Engineer: The site on this bacterial polyketide cyclase mixes greasy leucines, prolines and phenylalanines with positively charged side chains. A nanobody has to cover the former while leaving the latter water or a polar partner.

The target is: MMQFEEQIVIAAPPEKVFALYENVTAWSSWDPDVKTSSIEGSFSSGASGSLQPSSGPKAKIKFTEVMPNRSFTVETKLPLCVMRFEHELTLLPSGTNAKHRVTFQGLLSSFFGRVIGSQIRKGLPNTLQGLKRAAEHQS

The starting nanobody is: QLQLVESGGGLVQAGGSLRLSCTASGSVAVAGWFRQGPGKEREFVAVIFWASGITYYVDSVKGRFTISRDNAKNTLYLQMNSLKSEDTAVYYCAAATSIFGEFDYWGKGTRVTVSS

Predicted structure:
């Protein structure tokens, strides 16, 4: 199993940050690594969707865990590997700590972690900066 | 619909060599070989990323098996050297049309029997 994790402090309540996660079709507005994104139905565990990264092919995604205003996880299946994007919000006196974690699990996890994981790892801080900017300056 | 057709299976003595082929009817992003021995579950053998040529093998075949592809013939290969009786299995070619997809396309398999 390989994983990469980053976090950022956001001067906004968790509910305001989570609203940005819930608006799946607008993820490209704050996440520079997303070209398009969609969800079928409600933002809930078991929902299916799609995501096209700004560099790479479109992928099917599945929402495997959703805890409102606290966390959610999206999975993408790769050949003999599952890539998970975990998002955790923790309440702080000054706002919210947002933690994003990418994990690779399965027979080829070390392989996919090497082949594509370094590029995803480089993007995590930019994604979090985009989230912070959107949550703090929502017009 | 991507179709995969294996060939090259047969009977071979332990220590011998055999080369499997798999011809794909369309574009492939990731391709690999799996095998299923008698009374066993299907297991991963080798994979190749089509564009880059990067490969990965299960530990039990490293140094003995080589996966490769010929882009012009749209064909995947498995060179199997130093064959052992435990390599006896039906070998399946499998492919994904995207690196963000599962192995959704499978051949019907080709039997390899290694005798002592």
């Amino acid at each position: 199993m390989m994983q990469f994790e980053e976090q950022i402090v956001i001067a906004a309540p968790p509910e305001k940050v989570f609203a940005l996660y819930e608006n799946v079709t607008a993820w490209s507005s704050w996440d520079p690594d997303v070209k398009t994104s969609s969800i079928e139905g409600s933002f809930s565990s078991g929902a299916s969707g799609s995501l096209q990264p700004s560099s790479g092919p479109k992928a099917k995604i599945k929402f495997t865990e959703v805890m409102p205003n606290r966390s959610f996880t999206v999975e993408t299946k790769l050949p003999l590997c599952v890539m998970r994007f975990e998002h955790e919000l923790t309440l702080l006196p000054s706002g919210t700590n947002a933690k994003h974690r990418v994990t690779f699990q399965g027979l080829l996890s070390s392989f996919f972690g090497r082949v594509i994981g370094s590029q995803i790892r480089k993007g995590l801080p930019n994604t979090l900066q985009g989230l912070k900017r959107a949550a703090e300056h929502q017009s | 619909q991507l179709q995969l057709v294996e060939s090259g299976g047969g009977l071979v003595q332990a220590g011998g060599s055999l080369r499997l082929s798999c011809t794909a009817s369309g574009s492939v992003a990731v391709a690999g070989w799996f095998r299923q021995g008698p009374g066993k579950e299907r297991e991963f053998v080798a994979v190749i990323f089509w564009a880059s040529g990067i490969t990965y093998y299960v530990d039990s075949v490293k140094g003995r098996f080589t996966i490769s592809r010929d882009n012009a013939k749209n064909t995947l290969y498995l060179q199997m050297n130093s064959l052992k009786s435990e390599d006896t299995a039906v070998y399946y070619c499998a492919a994904a049309t995207s690196i963000f997809g599962e192995f959704d396309y499978w051949g019907k398999g080709t039997r390899v029997t290694v005798s002592s």

Analyst: All structures and outcomes here are computed rather than measured, so real binding may differ. Numbering runs sequentially along each chain, without an antibody scheme, and each step mutates the running best binder.

Engineer: What does V47Y do to binding?

Analyst: It greatly weakens predicted binding. The binder's V47, at the edge of CDR2, rests against target L108. With tyrosine there, no reliable complex emerges, perhaps because the ring needs more room than the valine leaves.

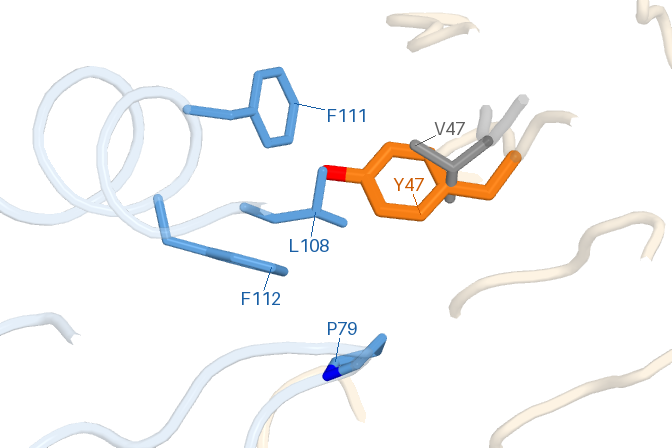
V47Y near target L108, F111 and F112, with the old side chain gray, the new one orange and target residues blue. In every panel, a dashed line is a polar contact in that particular model; the text follows the consensus of the predictions, so the two can differ.

Engineer: After V47Y+Y56W, does the binder attach better?

Analyst: No, it is predicted to attach far less well. Binder Y56 normally lies against target L108 and F111, but now the whole placement is uncertain. V47Y does that alone, so the tryptophan cannot be judged.

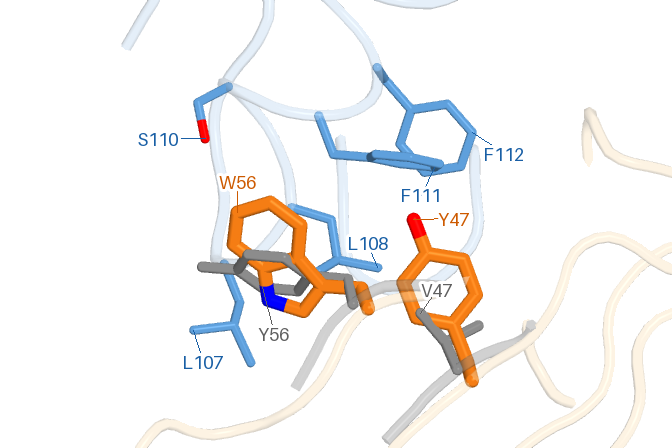
V47Y+Y56W with target L107, L108 and F111.

Engineer: Is G101E+D104A better, worse or a tie?

Analyst: Better in the prediction, and it becomes the running best. In the binder's CDR3, position 101 only grazes target K77, L78 and P79 before and after, while 104 has no stable contact. Their neighbours shift: binder E102 trades its salt bridge to target K77 for a backbone hydrogen bond, and binder F100 leaves target A59 and T76 and gains I116. Binder F49 also reaches target L108. The loop may be settling differently, though this step cannot credit either mutation alone.

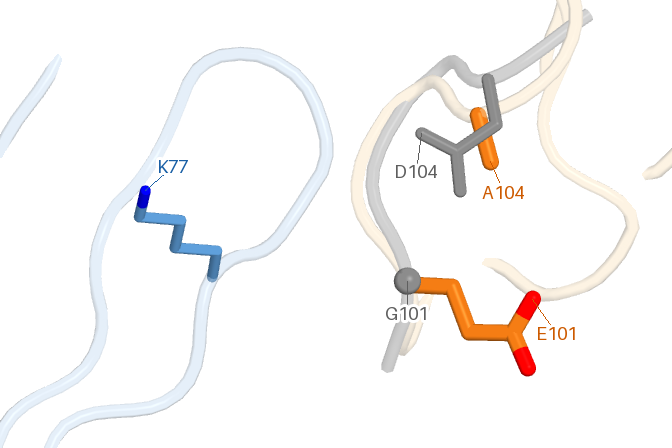
G101E+D104A with target K77.

Engineer: How would binding shift with F100E+E102T?

Analyst: It would be expected to weaken sharply. Binder F100 covers target P57 and I116, and binder E102 holds target K77, whereas the variant has no dependable fit. Putting a charge on a nonpolar patch is a plausible cost, but either mutation could be responsible.

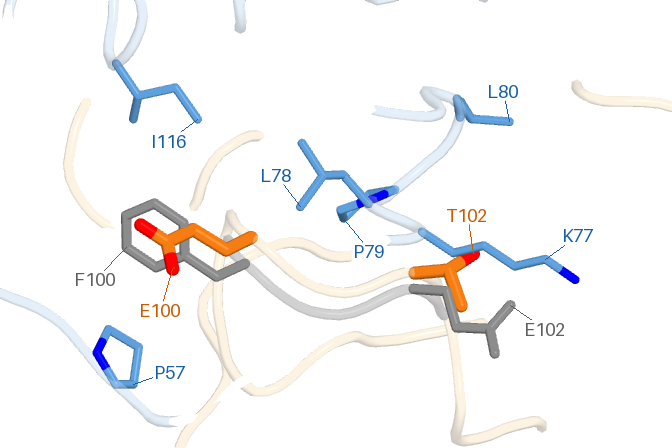
F100E+E102T laid onto the earlier design's pose, with target P57, K77 and I116.

Engineer: Does I99F+E102W leave binding better or worse than the running best?

Analyst: Far worse, as modelled. Binder I99 only brushes target L78, P79 and F112, and binder E102 lies along target K77. With both enlarged, the nanobody finds no convincing position, possibly because the rings crowd the loop.

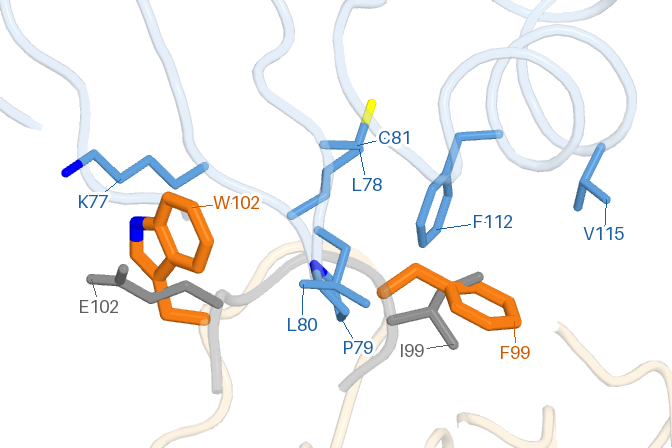
I99F+E102W with target K77, L78, P79 and F112.

Engineer: What does F103I do to binding?

Analyst: It strengthens predicted binding and is carried forward. Isoleucine touches target P79 and L80 just as phenylalanine does, so the contacts don't explain the gain. A smaller, branched hydrocarbon may sit more comfortably against that target loop.

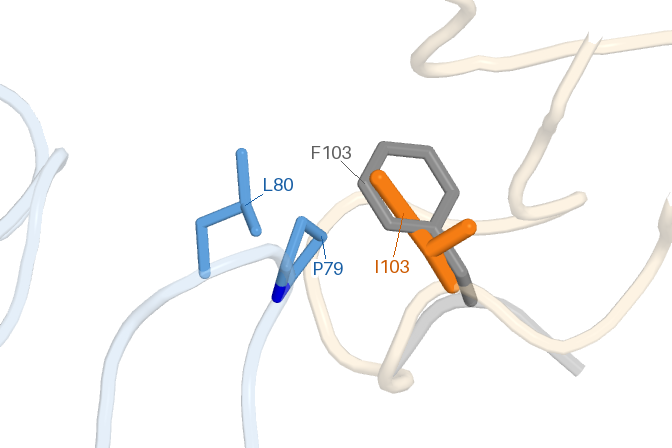
F103I with target P79 and L80.

Engineer: Does the binder attach better after I103P?

Analyst: No, its computed attachment is much poorer. The isoleucine's fit against target P79 and L80 gives way to an uncertain arrangement. Proline restricts the backbone and lacks an amide hydrogen, which could distort CDR3.

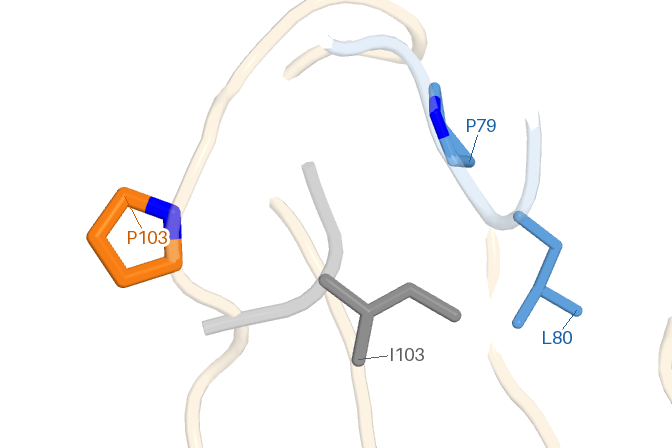
I103P laid onto the earlier design's pose, with target P79 and L80.

Engineer: How would you tag E101G: better, worse or tie?

Analyst: Worse, by prediction. Either residue merely skims target K77, L78 and P79, although glycine restores the salt bridge between binder E102 and target K77. This reversal suggests that E101 helps in the present design, perhaps by limiting loop flexibility. An added salt bridge need not mean a better design.

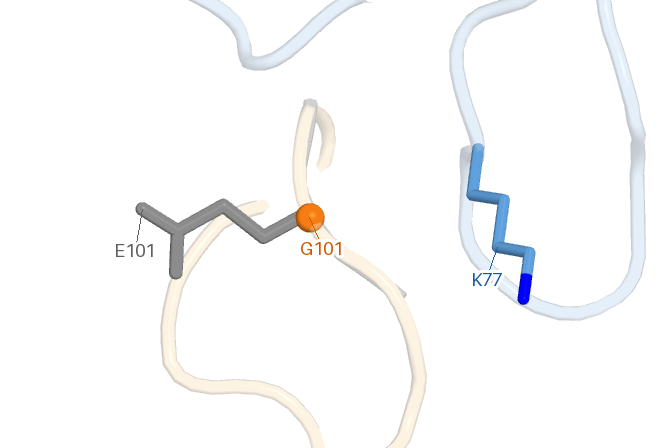
E101G with target K77.

Engineer: How would binding shift if the binder took on E102W?

Analyst: It would likely weaken a great deal, according to the prediction. Glutamate rests against target K77, while tryptophan leaves no trustworthy complex. A bulky, uncharged ring seems ill suited beside that lysine, and it could account for the I99F+E102W result by itself.

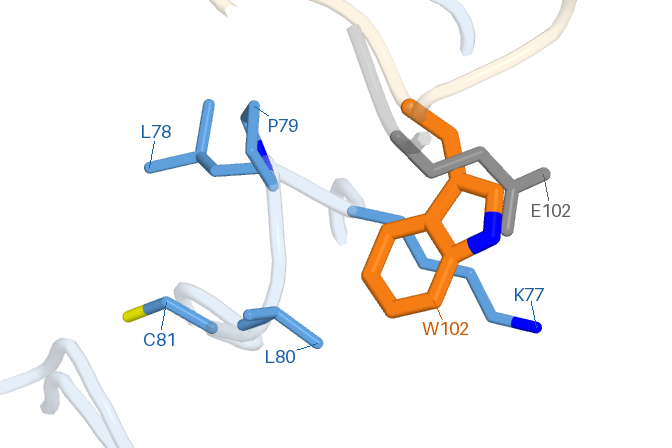
E102W with target K77, L78, P79 and L80.

Engineer: Tell me whether F49S leaves binding better or worse than the running best.

Analyst: Far better, as predicted, and it is kept. In CDR2, phenylalanine contacts target L108, F111 and F112, whereas serine contacts F111 and V115. Binder V30 now reaches target F112, binder V47 meets target F111, and binder F44 moves from target L80 to L108. Binder E102 loses its packing against target K77. Removing the ring probably lets the target's helix settle closer to the surrounding nonpolar side chains.

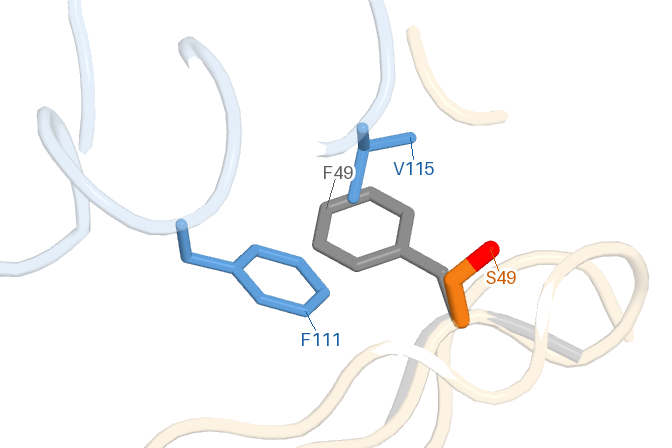
F49S with target F111 and V115, the old binder laid onto the new pose.

Engineer: With S49 in place, what does E101G do?

Analyst: Nothing notable; predicted binding holds steady. Glycine makes a backbone hydrogen bond with target K77, which glutamate hardly touches. E101 stays, but its earlier advantage evidently depends on the rest of the design.

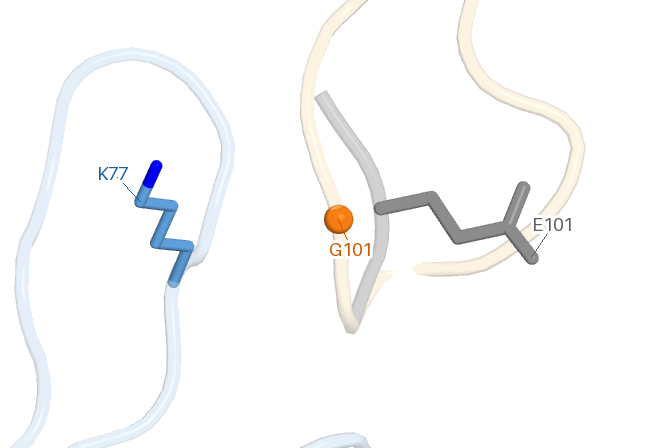
E101G beside target K77.

Engineer: Does S49D+E101G make the binder attach better?

Analyst: No, it is expected to attach about as before. Aspartate keeps serine's contacts with target F111 and V115. Binder G101 again bonds to the backbone of target K77, and binder E102 regains contact with that lysine, without a net benefit.

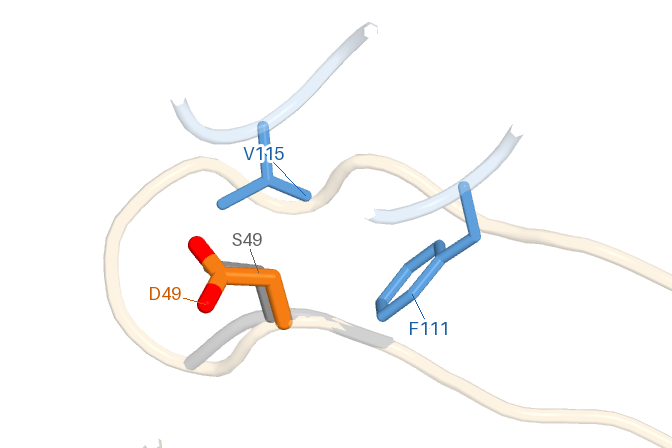
S49D, from S49D+E101G, with target F111 and V115.

Engineer: Better, worse or tie for F100W?

Analyst: Worse, as computed. Phenylalanine now sits against target P53, P57, A59 and L78. Tryptophan loses P53, keeps the others and adds target M83 and I116. Its wider reach doesn't explain the decline, though the larger ring may fit this patch less neatly.

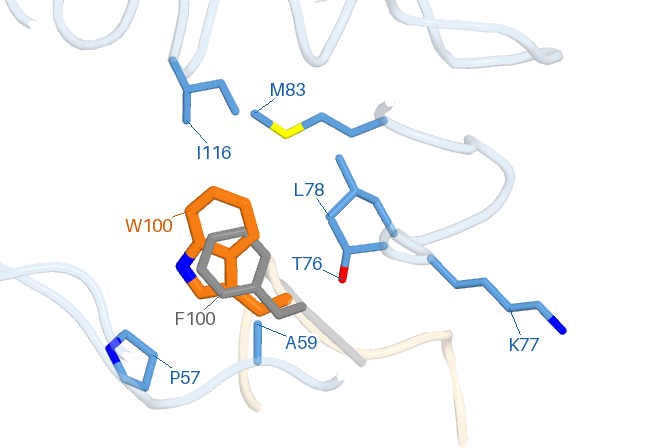
F100W with target P57, A59, L78, M83 and I116.

Engineer: How would binding shift with S49D alone?

Analyst: It is not expected to shift. Both residues touch target F111 and V115. Since aspartate does about as well as serine, the gain over phenylalanine probably comes from reduced bulk more than from serine's hydroxyl.

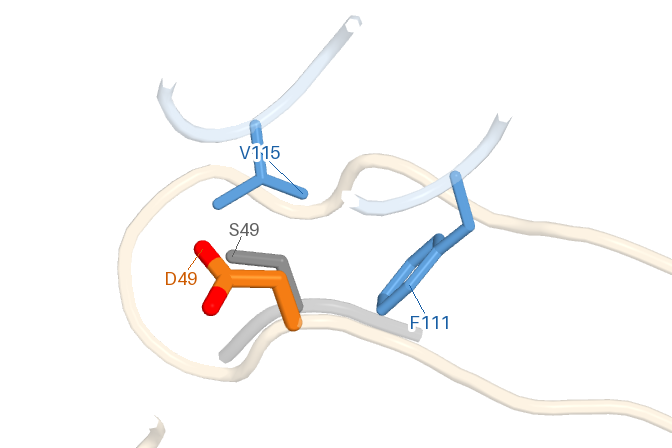
S49D with target F111 and V115.

Engineer: Is binding better or worse than the running best with I103L?

Analyst: Neither; modelled binding looks about equal. Leucine preserves isoleucine's contact with target P79. They match in size and greasiness, and where the chain branches seems to matter little.

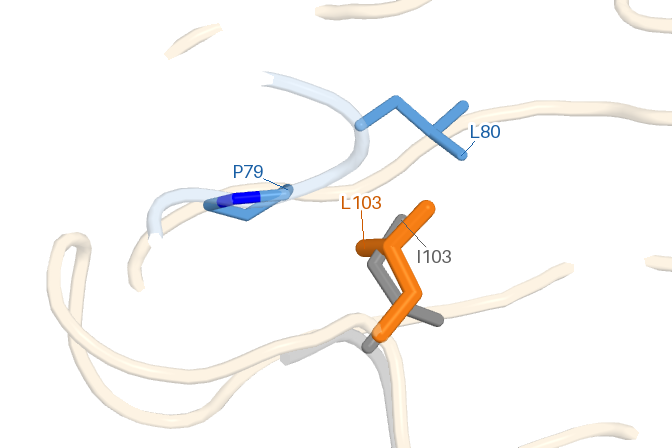
I103L with target P79 and L80.

Engineer: What does Y56F do to binding?

Analyst: Predicted binding is essentially unchanged. The ring still lies against target L108 and F111, which suggests that tyrosine's hydroxyl adds little.

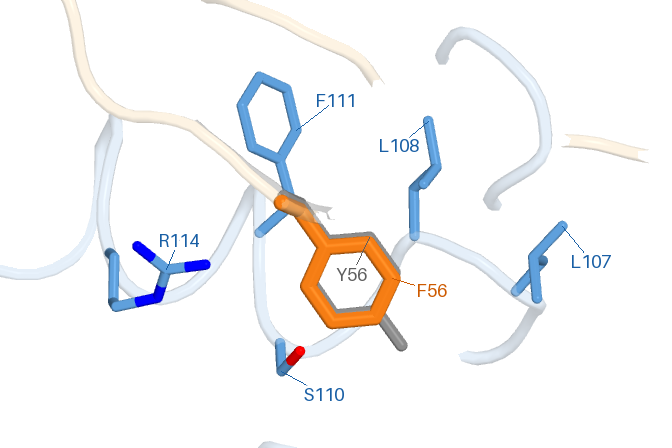
Y56F with target L108, F111 and R114.

Engineer: After A96L, does the binder attach better?

Analyst: No, it is predicted to attach less well. Alanine scarcely reaches target P79, and leucine makes fuller contact. However, binder I103 loses that proline, binder V30 loses target F112, and binder V47 loses target L108. The added bulk may act as a wedge that holds the surfaces apart.

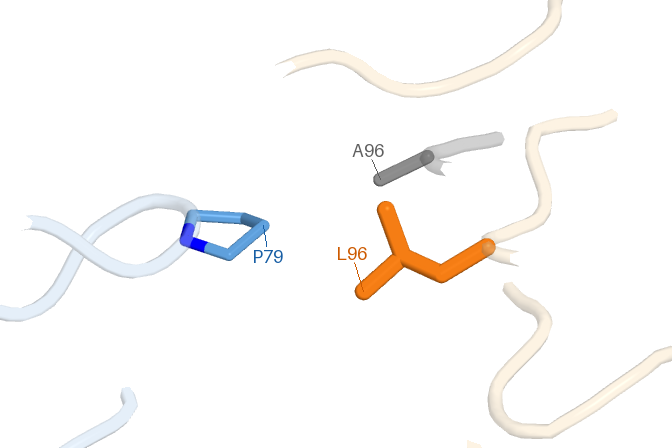
A96L with target P79.

Engineer: Which tag fits Y56H: better, worse or tie?

Analyst: A predicted tie. Histidine retains target F111 and gives up L108, so a smaller, more polar ring appears sufficient here.

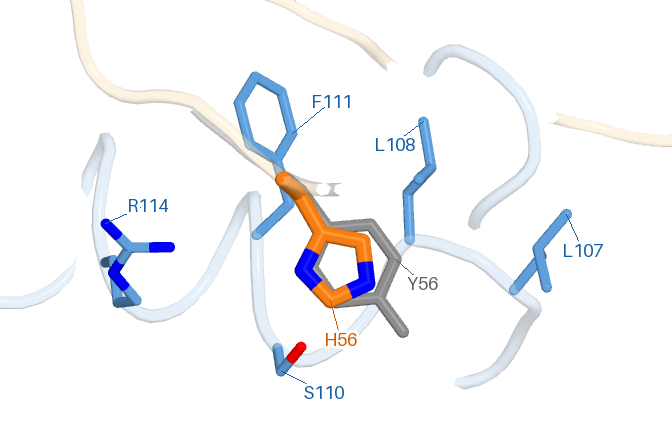
Y56H with target L108, F111 and R114.

Engineer: Which design comes out best overall?

Analyst: The one carrying F49S+G101E+F103I+D104A. It is predicted to bind far better than the start, with a confidently modelled interface.

Its sequence is: QLQLVESGGGLVQAGGSLRLSCTASGSVAVAGWFRQGPGKEREFVAVISWASGITYYVDSVKGRFTISRDNAKNTLYLQMNSLKSEDTAVYYCAAATSIFEEIAYWGKGTRVTVSS

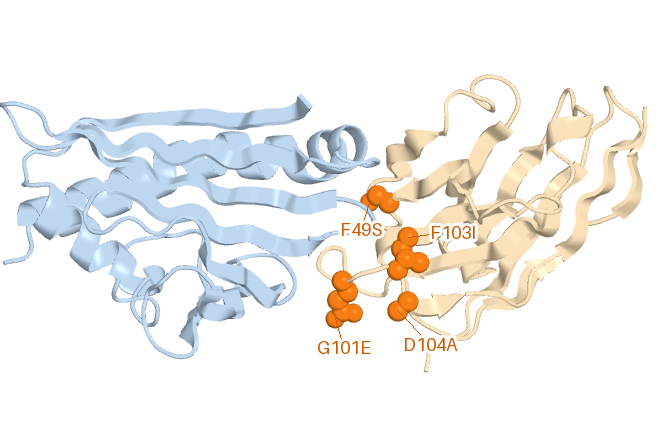
The whole final complex, with the target pale blue, the binder pale orange and side chains that differ from the start as orange spheres.

Engineer: What does this target want from a binder?

Analyst: The predictions favor a nonpolar surface with room for the target's helix. Binder V30, F44, V47, I54 and Y56 cover the target region around L108 and F111, and the backbone of binder T55 hydrogen-bonds to target R114. On the binder, position 49 does best small, as serine or aspartate, while 56 accepts tyrosine, phenylalanine or histidine.

Across the site, they favor phenylalanine at binder 100, against target P53, P57, A59 and L78, and isoleucine or leucine at binder 103, against target P79. Binder F34 covers target L80. Once S49 is present, binder 101 can be glutamate or glycine.

They disfavor the extra bulk of V47Y, A96L, F100W and E102W, the backbone restriction of I103P, and the pair F100E+E102T. On this target, making room tends to give better predicted binding than enlarging a side chain to reach more surface.